Biochemist: The target is a MerR family transcriptional regulator from Cereibacter sphaeroides.

Target sequence: MKIGDVSDRSGISVRMLRFYEAEGLLRPHRTGSGYRDYGPADLEQACMIRQLAEAGLTVEAMRDLLPCIISPEPTFHPCERLRARLTDELAKLDRRLADISRSRSQVAAYLAGLPGENPRGIGLEGSGRDPGVAGPRL

Starting binder: MKKRKITKELRKLFKKELKPIVKFMRKNGFTLFEAEEAFNEFLEANSDVEFSEEAADDLFNFMMRKFNRKR

This is the structural model for those sequences.
């Protein structure tokens, strides 16, 4: 099948499919006239790449994981390289979560420091109103 | 309305402009899909330029290789 057909069936843009080929994640055969010819295995791999990319995996991570995947849904062999890669990806995700949590906390602190709902409370009085009013249950 | 044709000099300028965008995306943990979307927005912001498929692919690959570089 042609690259446009793979794009339609995989949900990956033609530009991204060319990029994945350039990065070695896809290796379709070339016809005698030089056009790409995708087989069923190439489409399956493209669909796996889409799933992993949607999960937030990098190209580097996909290079390590794709050889270990048996089916279109990610099912992983227990191997040292795979375990190390998945551990690294979890650590990256944990850092992103921590960054987002800090940003959320900062915005919440700014909001709590604004003057109250009542316009008559406008002024410096609001500077003494800490998140403690919201209670420790958060 | 005249569109500017993509030249080697303009392509080099765009690659320089893409570098800080890549740095921002990496710092903020963008996914591959978000990076592709950002590239499409970059092309839209420069809609006064007529991009060939080849030039757009070259710029895209430049951006994505930098985006996916090991830290």
């Amino acid at each position: 099948m042609k690259i446009g057909d793979v794009s339609d069936r995989s949900g990956i843009s033609v530009r991204m499919l060319r990029f994945y080929e350039a990065e070695g994640l896809l290796r379709p055969h070339r016809t005698g006239s030089g056009y790409r010819d995708y087989g069923p295995a190439d489409l399956e791999q493209a669909c796996m790449i889409r799933q992993l990319a949607e999960a937030g995996l990098t190209v580097e991570a996909m290079r390590d994981l794709l050889p270990c995947i048996i089916s279109p849904e990610p099912t992983f062999h227990p191997c040292e390289r795979l375990r190390a890669r998945l551990t690294d990806e979890l650590a990256k995700l944990d850092r992103r979560l921590a960054d987002i949590s800090r940003s959320r906390s900062q915005v919440a602190a700014y909001l709590a420091g604004l003057p109250g709902e009542n316009p008559r409370g406008i002024g410096l009085e609001g500077s003494g109103r800490d998140p403690g009013v919201a209670g420790p249950r958060l | 309305m005249k569109k500017r044709k993509i030249t080697k000099e303009l392509r080099k300028l765009f690659k320089k402009e893409l570098k800080p965008i890549v740095k921002f995306m990496r710092k903020n943990g963008f996914t591959l899909f978000e990076a592709e979307e950002a590239f499409n927005e970059f092309l839209e912001a420069n809609s006064d330029v007529e991009f060939s498929e080849e030039a757009a692919d070259d710029l895209f690959n430049f951006m994505m290789r930098k985006f996916n570089r090991k830290r």

Structural biologist: All structures here, and all verdicts on whether binding rises, falls or holds, are computed rather than measured.

Biochemist: What does L32H do in the binder's second helix?

Structural biologist: Leu32 rests against the target's Val59. The swap is a predicted gain and becomes the template, the design we build on. His32 packs against the target's Tyr20 and Ala53 and hydrogen-bonds to Tyr20, which leucine's side chain cannot do. That probably outweighs a lost hydrogen bond from the binder's Gly29 backbone to the target's Arg96.

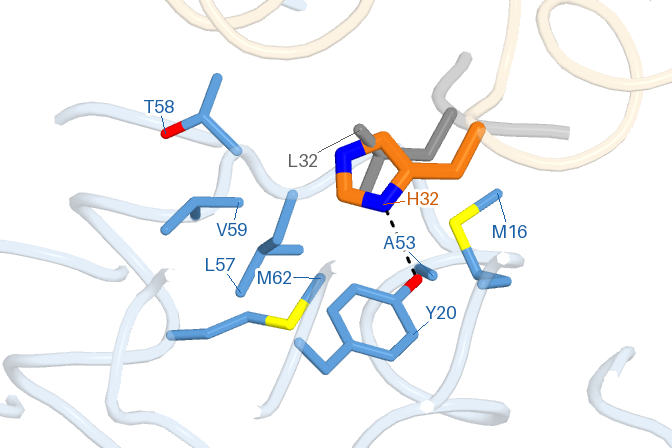
L32H near the target's Tyr20, Ala53 and Val59, with the old side chain gray, the new one orange and target residues blue. The close-ups each come from a single predicted structure, whose polar contacts are dashed; some don't hold up in repeat predictions, and the text doesn't count them.

Biochemist: And M64I, in the third helix?

Structural biologist: Met64 lies against the target's Met16 and Phe19. The mutant is a poorer predicted binder. Isoleucine keeps both partners, but the binder's Glu53 loses its salt bridge to the target's Arg18. A stiffer, branched side chain may shift how the helix sits.

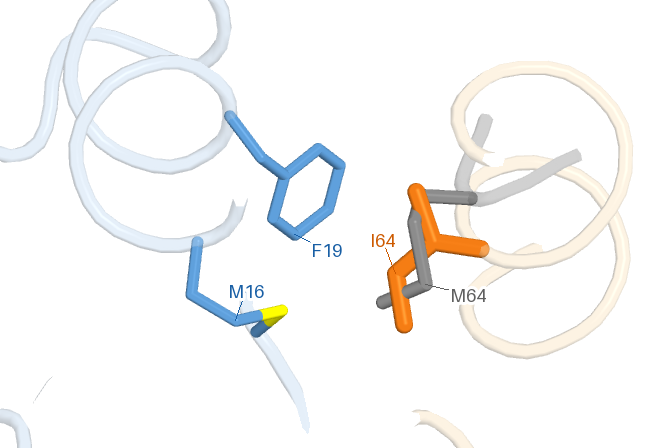
M64I beside the target's Met16 and Phe19.

Biochemist: What about M64R?

Structural biologist: It replaces the same methionine on that hydrophobic patch, and is predicted to bind far more weakly. No reliable complex emerges, plausibly because a charge is costly to bury there.

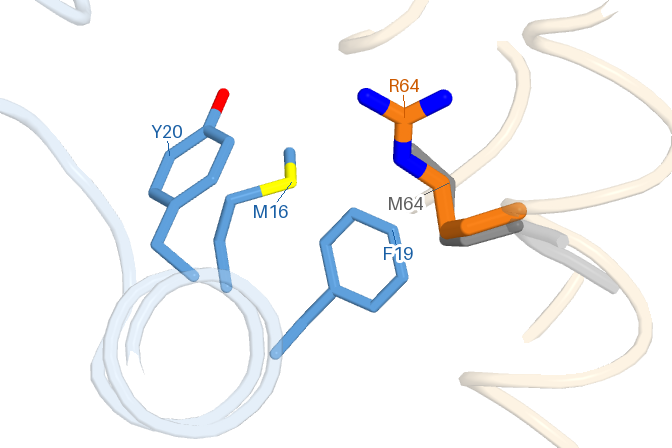
M64R with the target's Met16, Phe19 and Tyr20.

Biochemist: How does F33H+N40H+F60R+R65K fare?

Structural biologist: Phe33 packs against the target's Arg50, Ala53 and Glu54, and Phe60 against its Arg15, Met16 and Phe19. Asn40 only grazes the target's Arg15, and Arg65 its Phe19 and Glu23. The result is a large predicted loss, with no dependable docking. Making both phenylalanines polar is a likely cause, though no swap is isolated.

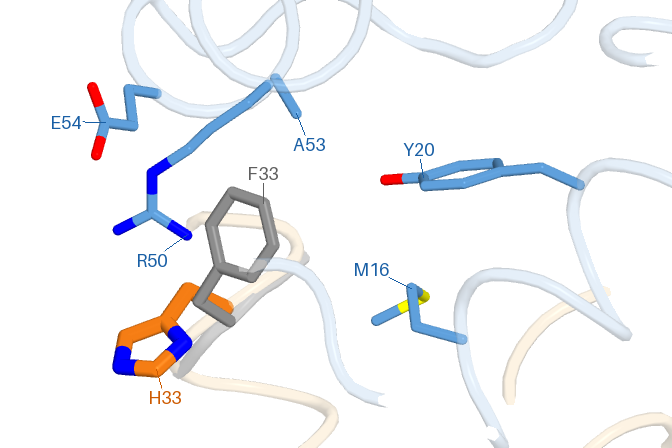
F33H, laid onto the template's pose, near the target's Arg50, Ala53 and Glu54.

Biochemist: And F33Y+F39Y+N40H+R71F?

Structural biologist: Besides Phe33 and Asn40, this changes Phe39, which brushes the target's Arg15, and Arg71, near the like-charged target Arg95. It is expected to be a much weaker binder, and its placement is uncertain. Position 33 may not accommodate a hydroxyl, but the other swaps could be responsible.

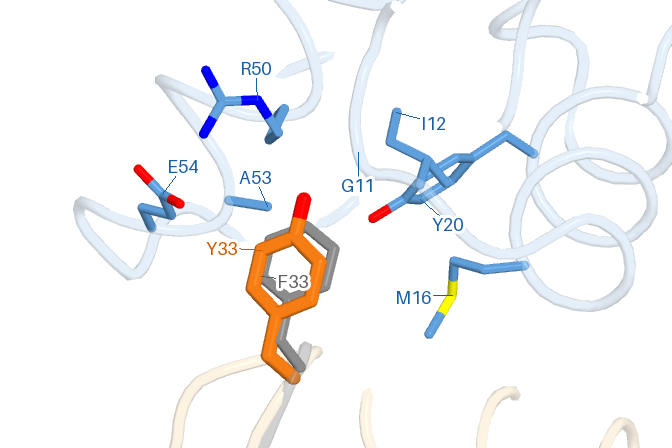
F33Y with the target's Ile12, Arg50, Ala53 and Glu54.

Biochemist: What happens with M25A?

Structural biologist: Met25, in the binder's first helix, has no lasting contact with the target. The mutant is predicted to bind more tightly and becomes the template. Ala25 makes no steady contact either, so the interface doesn't explain the gain.

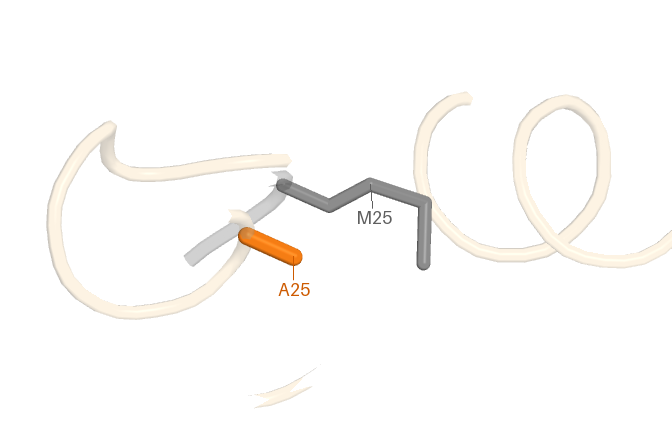
M25A, with no target residue close enough to draw.

Biochemist: What of F33D+N61Y+M64V+R65H?

Structural biologist: Phe33 and Met64 occupy their usual patches, Asn61 touches the target's Phe19, and Arg65 now forms a salt bridge with its Glu23. This is a far poorer predicted binder, without a trustworthy pose. Aspartate beside the target's Glu54 and poorer packing from Val64 could both contribute.

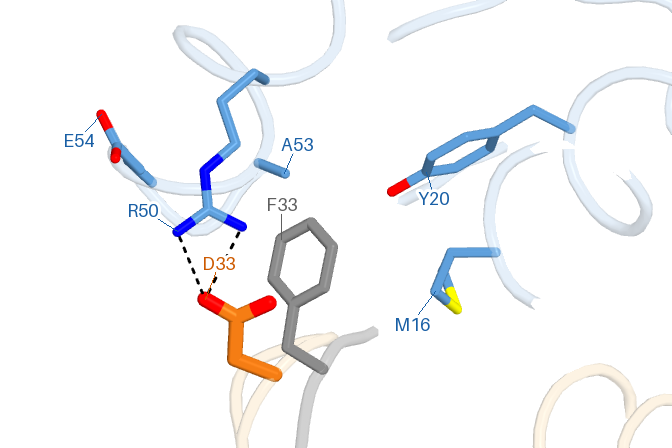
F33D near the target's Arg50, Ala53 and Glu54.

Biochemist: And N28D?

Structural biologist: Asn28 has a backbone hydrogen bond with the target's Arg96. Predicted binding is essentially unchanged, so the template stays. Asp28 holds no steady contact, suggesting that bond matters little.

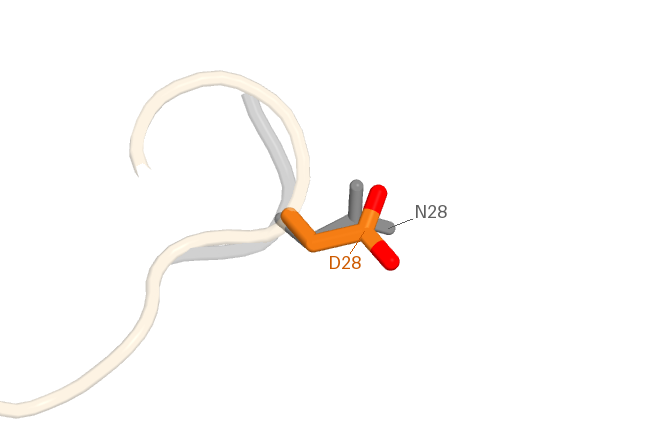
N28D, with no target residue within drawing range.

Biochemist: What does E53P do?

Structural biologist: The binder's Glu53 forms salt bridges with the target's Arg15 and Arg18. The swap brings a large predicted loss. Proline keeps neither bridge, and the binder's Asn61 leaves the target's Phe19. Removing the charge probably hurts, and proline may also distort the third helix.

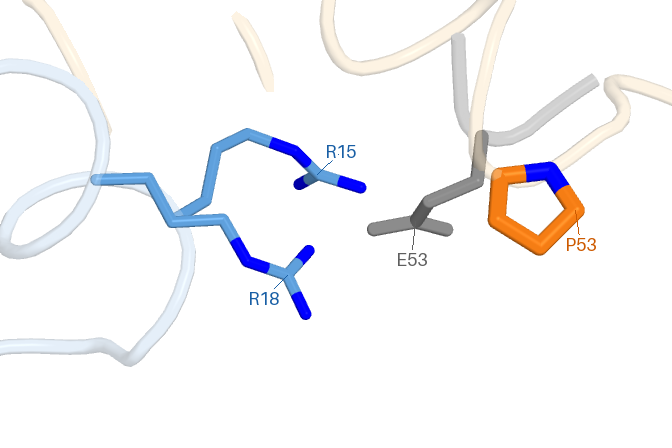
E53P beside the target's Arg15 and Arg18.

Biochemist: How about H32Q+F33N+D57N+F60I?

Structural biologist: His32 bonds to the target's Tyr20, Asp57 pairs with its Arg15 and Arg18, and both phenylalanines pack as before. The mutant is predicted to bind much more weakly, and no convincing arrangement is found. Ring packing and a charge disappear together, so I can't apportion the blame.

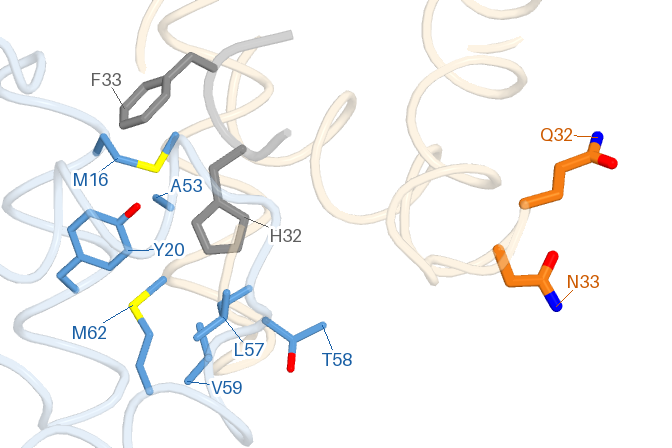
H32Q and F33N, laid onto the template's pose, near the target's Met16, Tyr20 and Ala53.

Biochemist: And K70Q, in the binder's tail?

Structural biologist: Lys70 sits near the target's Arg85, another positive charge. The prediction is about level, and the template is kept. Gln70 only skims the target's Glu60 and Lys92, so this position seems peripheral.

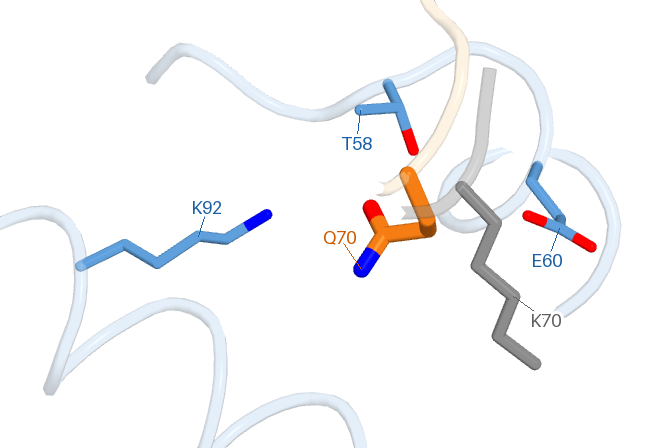
K70Q with the target's Thr58, Glu60 and Lys92.

Biochemist: What about F33L alone?

Structural biologist: Phe33 spans the target's Arg50, Ala53 and Glu54. With leucine, we expect a weaker binder. It still reaches Arg50 and Glu54 but misses Ala53, suggesting that hydrophobicity alone is insufficient and the ring's size and shape count.

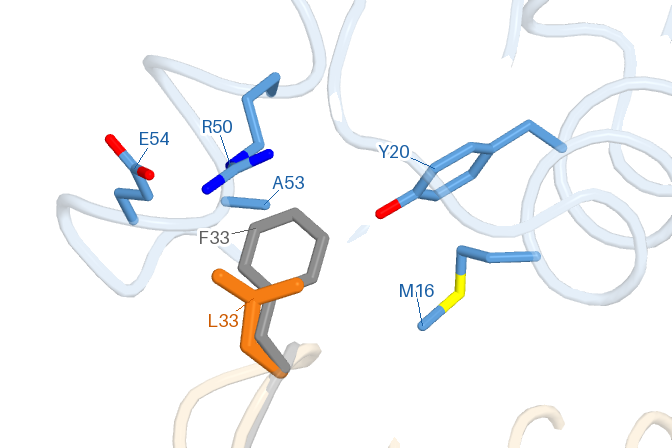
F33L against the target's Arg50, Ala53 and Glu54.

Biochemist: How does N28Q+F60L+N61A+N68D come out?

Structural biologist: Asn28 has its backbone bond to the target's Arg96, Phe60 covers the target's Arg15, Met16 and Phe19, and Asn61 also touches Phe19. Asn68 packs on the target's Thr58 and Val59 and hydrogen-bonds to the Val59 backbone. The mutant is a better predicted binder, and all four swaps enter the template.

Gln28 has no steady contact. Leu60 keeps Arg15 and Met16, Ala61 touches Phe19, and Asp68 retains Thr58 and the backbone bond. The binder's Thr31, His32 and Phe33 gain packing on the target's Glu54, Met16 and Ile12, respectively. Smaller side chains may let the binder settle closer, but no single swap can take the credit.

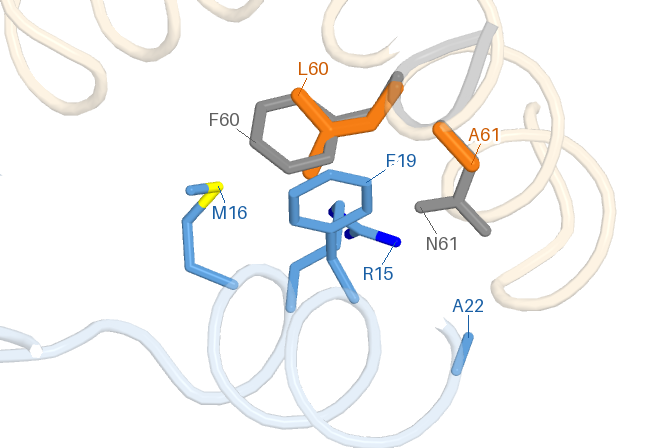
F60L and N61A with the target's Arg15, Met16 and Phe19.

Biochemist: And L60I from there?

Structural biologist: Leu60 lies on the target's Arg15 and Met16. Predicted binding holds about steady, and leucine stays. Isoleucine keeps both partners, although the binder's Glu53 loses a backbone hydrogen bond with Arg15. Either aliphatic shape apparently fits.

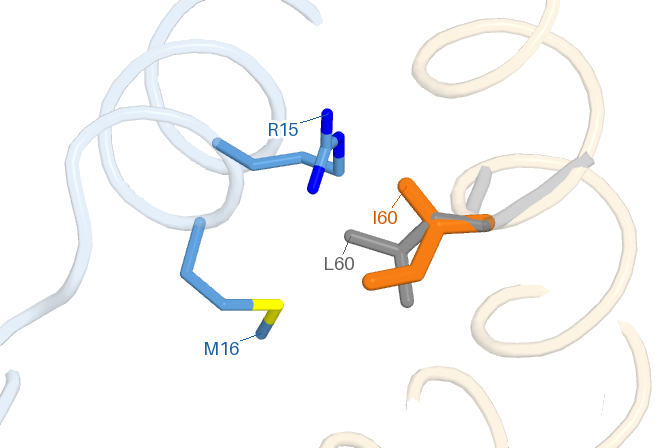
L60I beside the target's Arg15 and Met16.

Biochemist: What does D57A+L60M+A61M+D68G do?

Structural biologist: Asp57 bridges to the target's Arg15 and Arg18, Leu60 and Ala61 cover its Met16 and Phe19, and Asp68 holds its Thr58 and Val59. Together the swaps give a large predicted loss. The methionines keep the packing, and Met61 adds the target's Ala22, but Ala57 hardly reaches Arg15 and Gly68 loses its hold. The binder's Glu53 also gives up its bridge to Arg18. The lost polar anchors are the likeliest explanation.

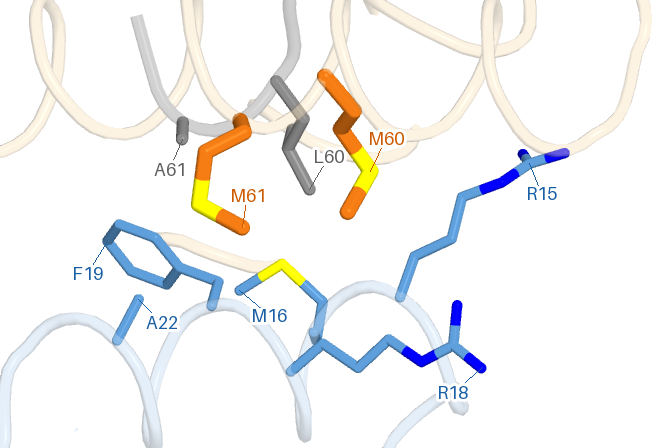
L60M and A61M near the target's Arg15, Met16, Phe19 and Ala22.

Biochemist: And D68W?

Structural biologist: Asp68 touches the target's Thr58 and bonds to its Val59 backbone. The mutant is expected to be a far weaker binder. Tryptophan keeps Thr58 but loses the bond. Elsewhere, the binder's Thr31 and His32 lose packing on the target's Glu54 and Met16, and new polar links to its Leu57 and Arg96 don't compensate. The bulky ring probably displaces the binder from this loop.

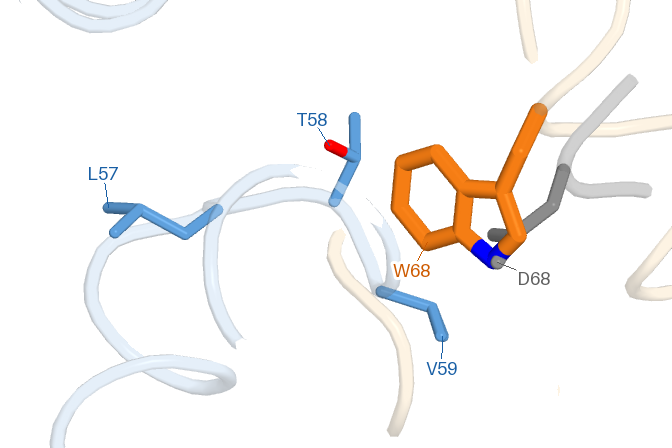
D68W against the target's Leu57, Thr58 and Val59.

Biochemist: What about E53D?

Structural biologist: The binder's Glu53 pairs with the target's Arg15 and Arg18, and has a backbone hydrogen bond with Arg15. There is no clear predicted change, so glutamate stays. Aspartate keeps both links to Arg15, though the Arg18 bridge goes, as does the binder's Gly29 bond to the target's Arg96. A shorter acid seems sufficient.

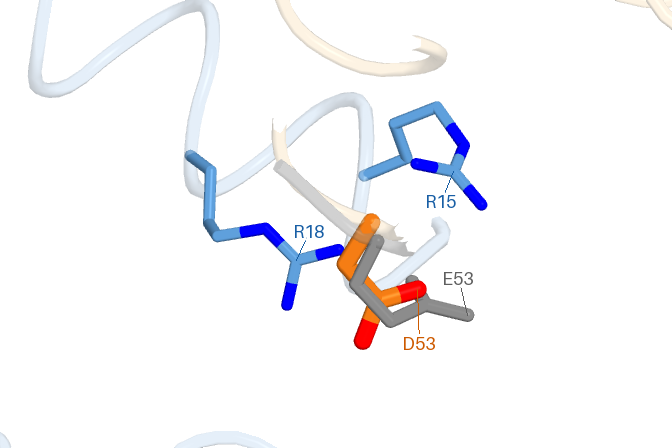
E53D with the target's Arg15 and Arg18.

Biochemist: Which design is best overall?

Structural biologist: The one carrying M25A+N28Q+L32H+F60L+N61A+N68D. It is predicted to bind far more tightly than the starting design, with a confidently modelled interface.

Final binder: MKKRKITKELRKLFKKELKPIVKFARKQGFTHFEAEEAFNEFLEANSDVEFSEEAADDLLAFMMRKFDRKR

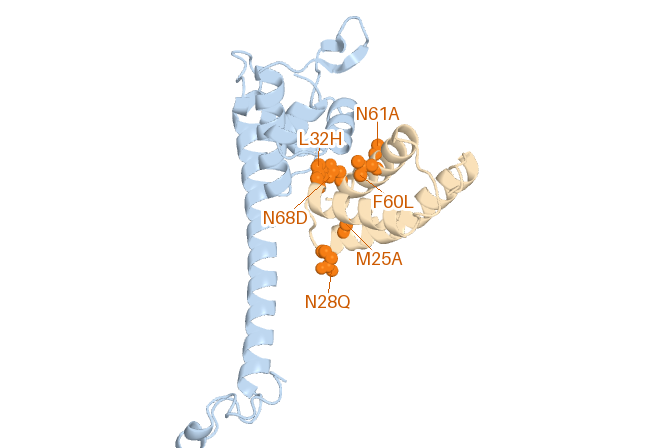
The final complex, with the target pale blue, the binder pale orange and side chains that differ from the start as orange spheres.

Biochemist: So what does this target want from a binder?

Structural biologist: On the binder's second helix, the predictions favor histidine at 32, hydrogen-bonding to the target's Tyr20, and phenylalanine at 33, against its Ile12, Arg50, Ala53 and Glu54. The binder's Glu36 bonds to the target's Ser13, though it was never varied.

On the third helix, they favor acids at 53 and 57 facing the target's Arg15 and Arg18. The target's Met16 and Phe19 suit hydrophobic cover: leucine or isoleucine at 60, alanine at 61 and methionine at 64. The binder's Arg65 pairs with the target's Glu23, and position 68 suits a small polar residue that can bond to the target's Val59 backbone. Evidence for 57, 61 and 65 comes only from combined swaps. Alanine at 25 is favored for unclear reasons, while 28 and 70 seem tolerant.

The predictions argue against leucine at 33, proline at 53, isoleucine or arginine at 64, tryptophan at 68, and stripping several anchors at once.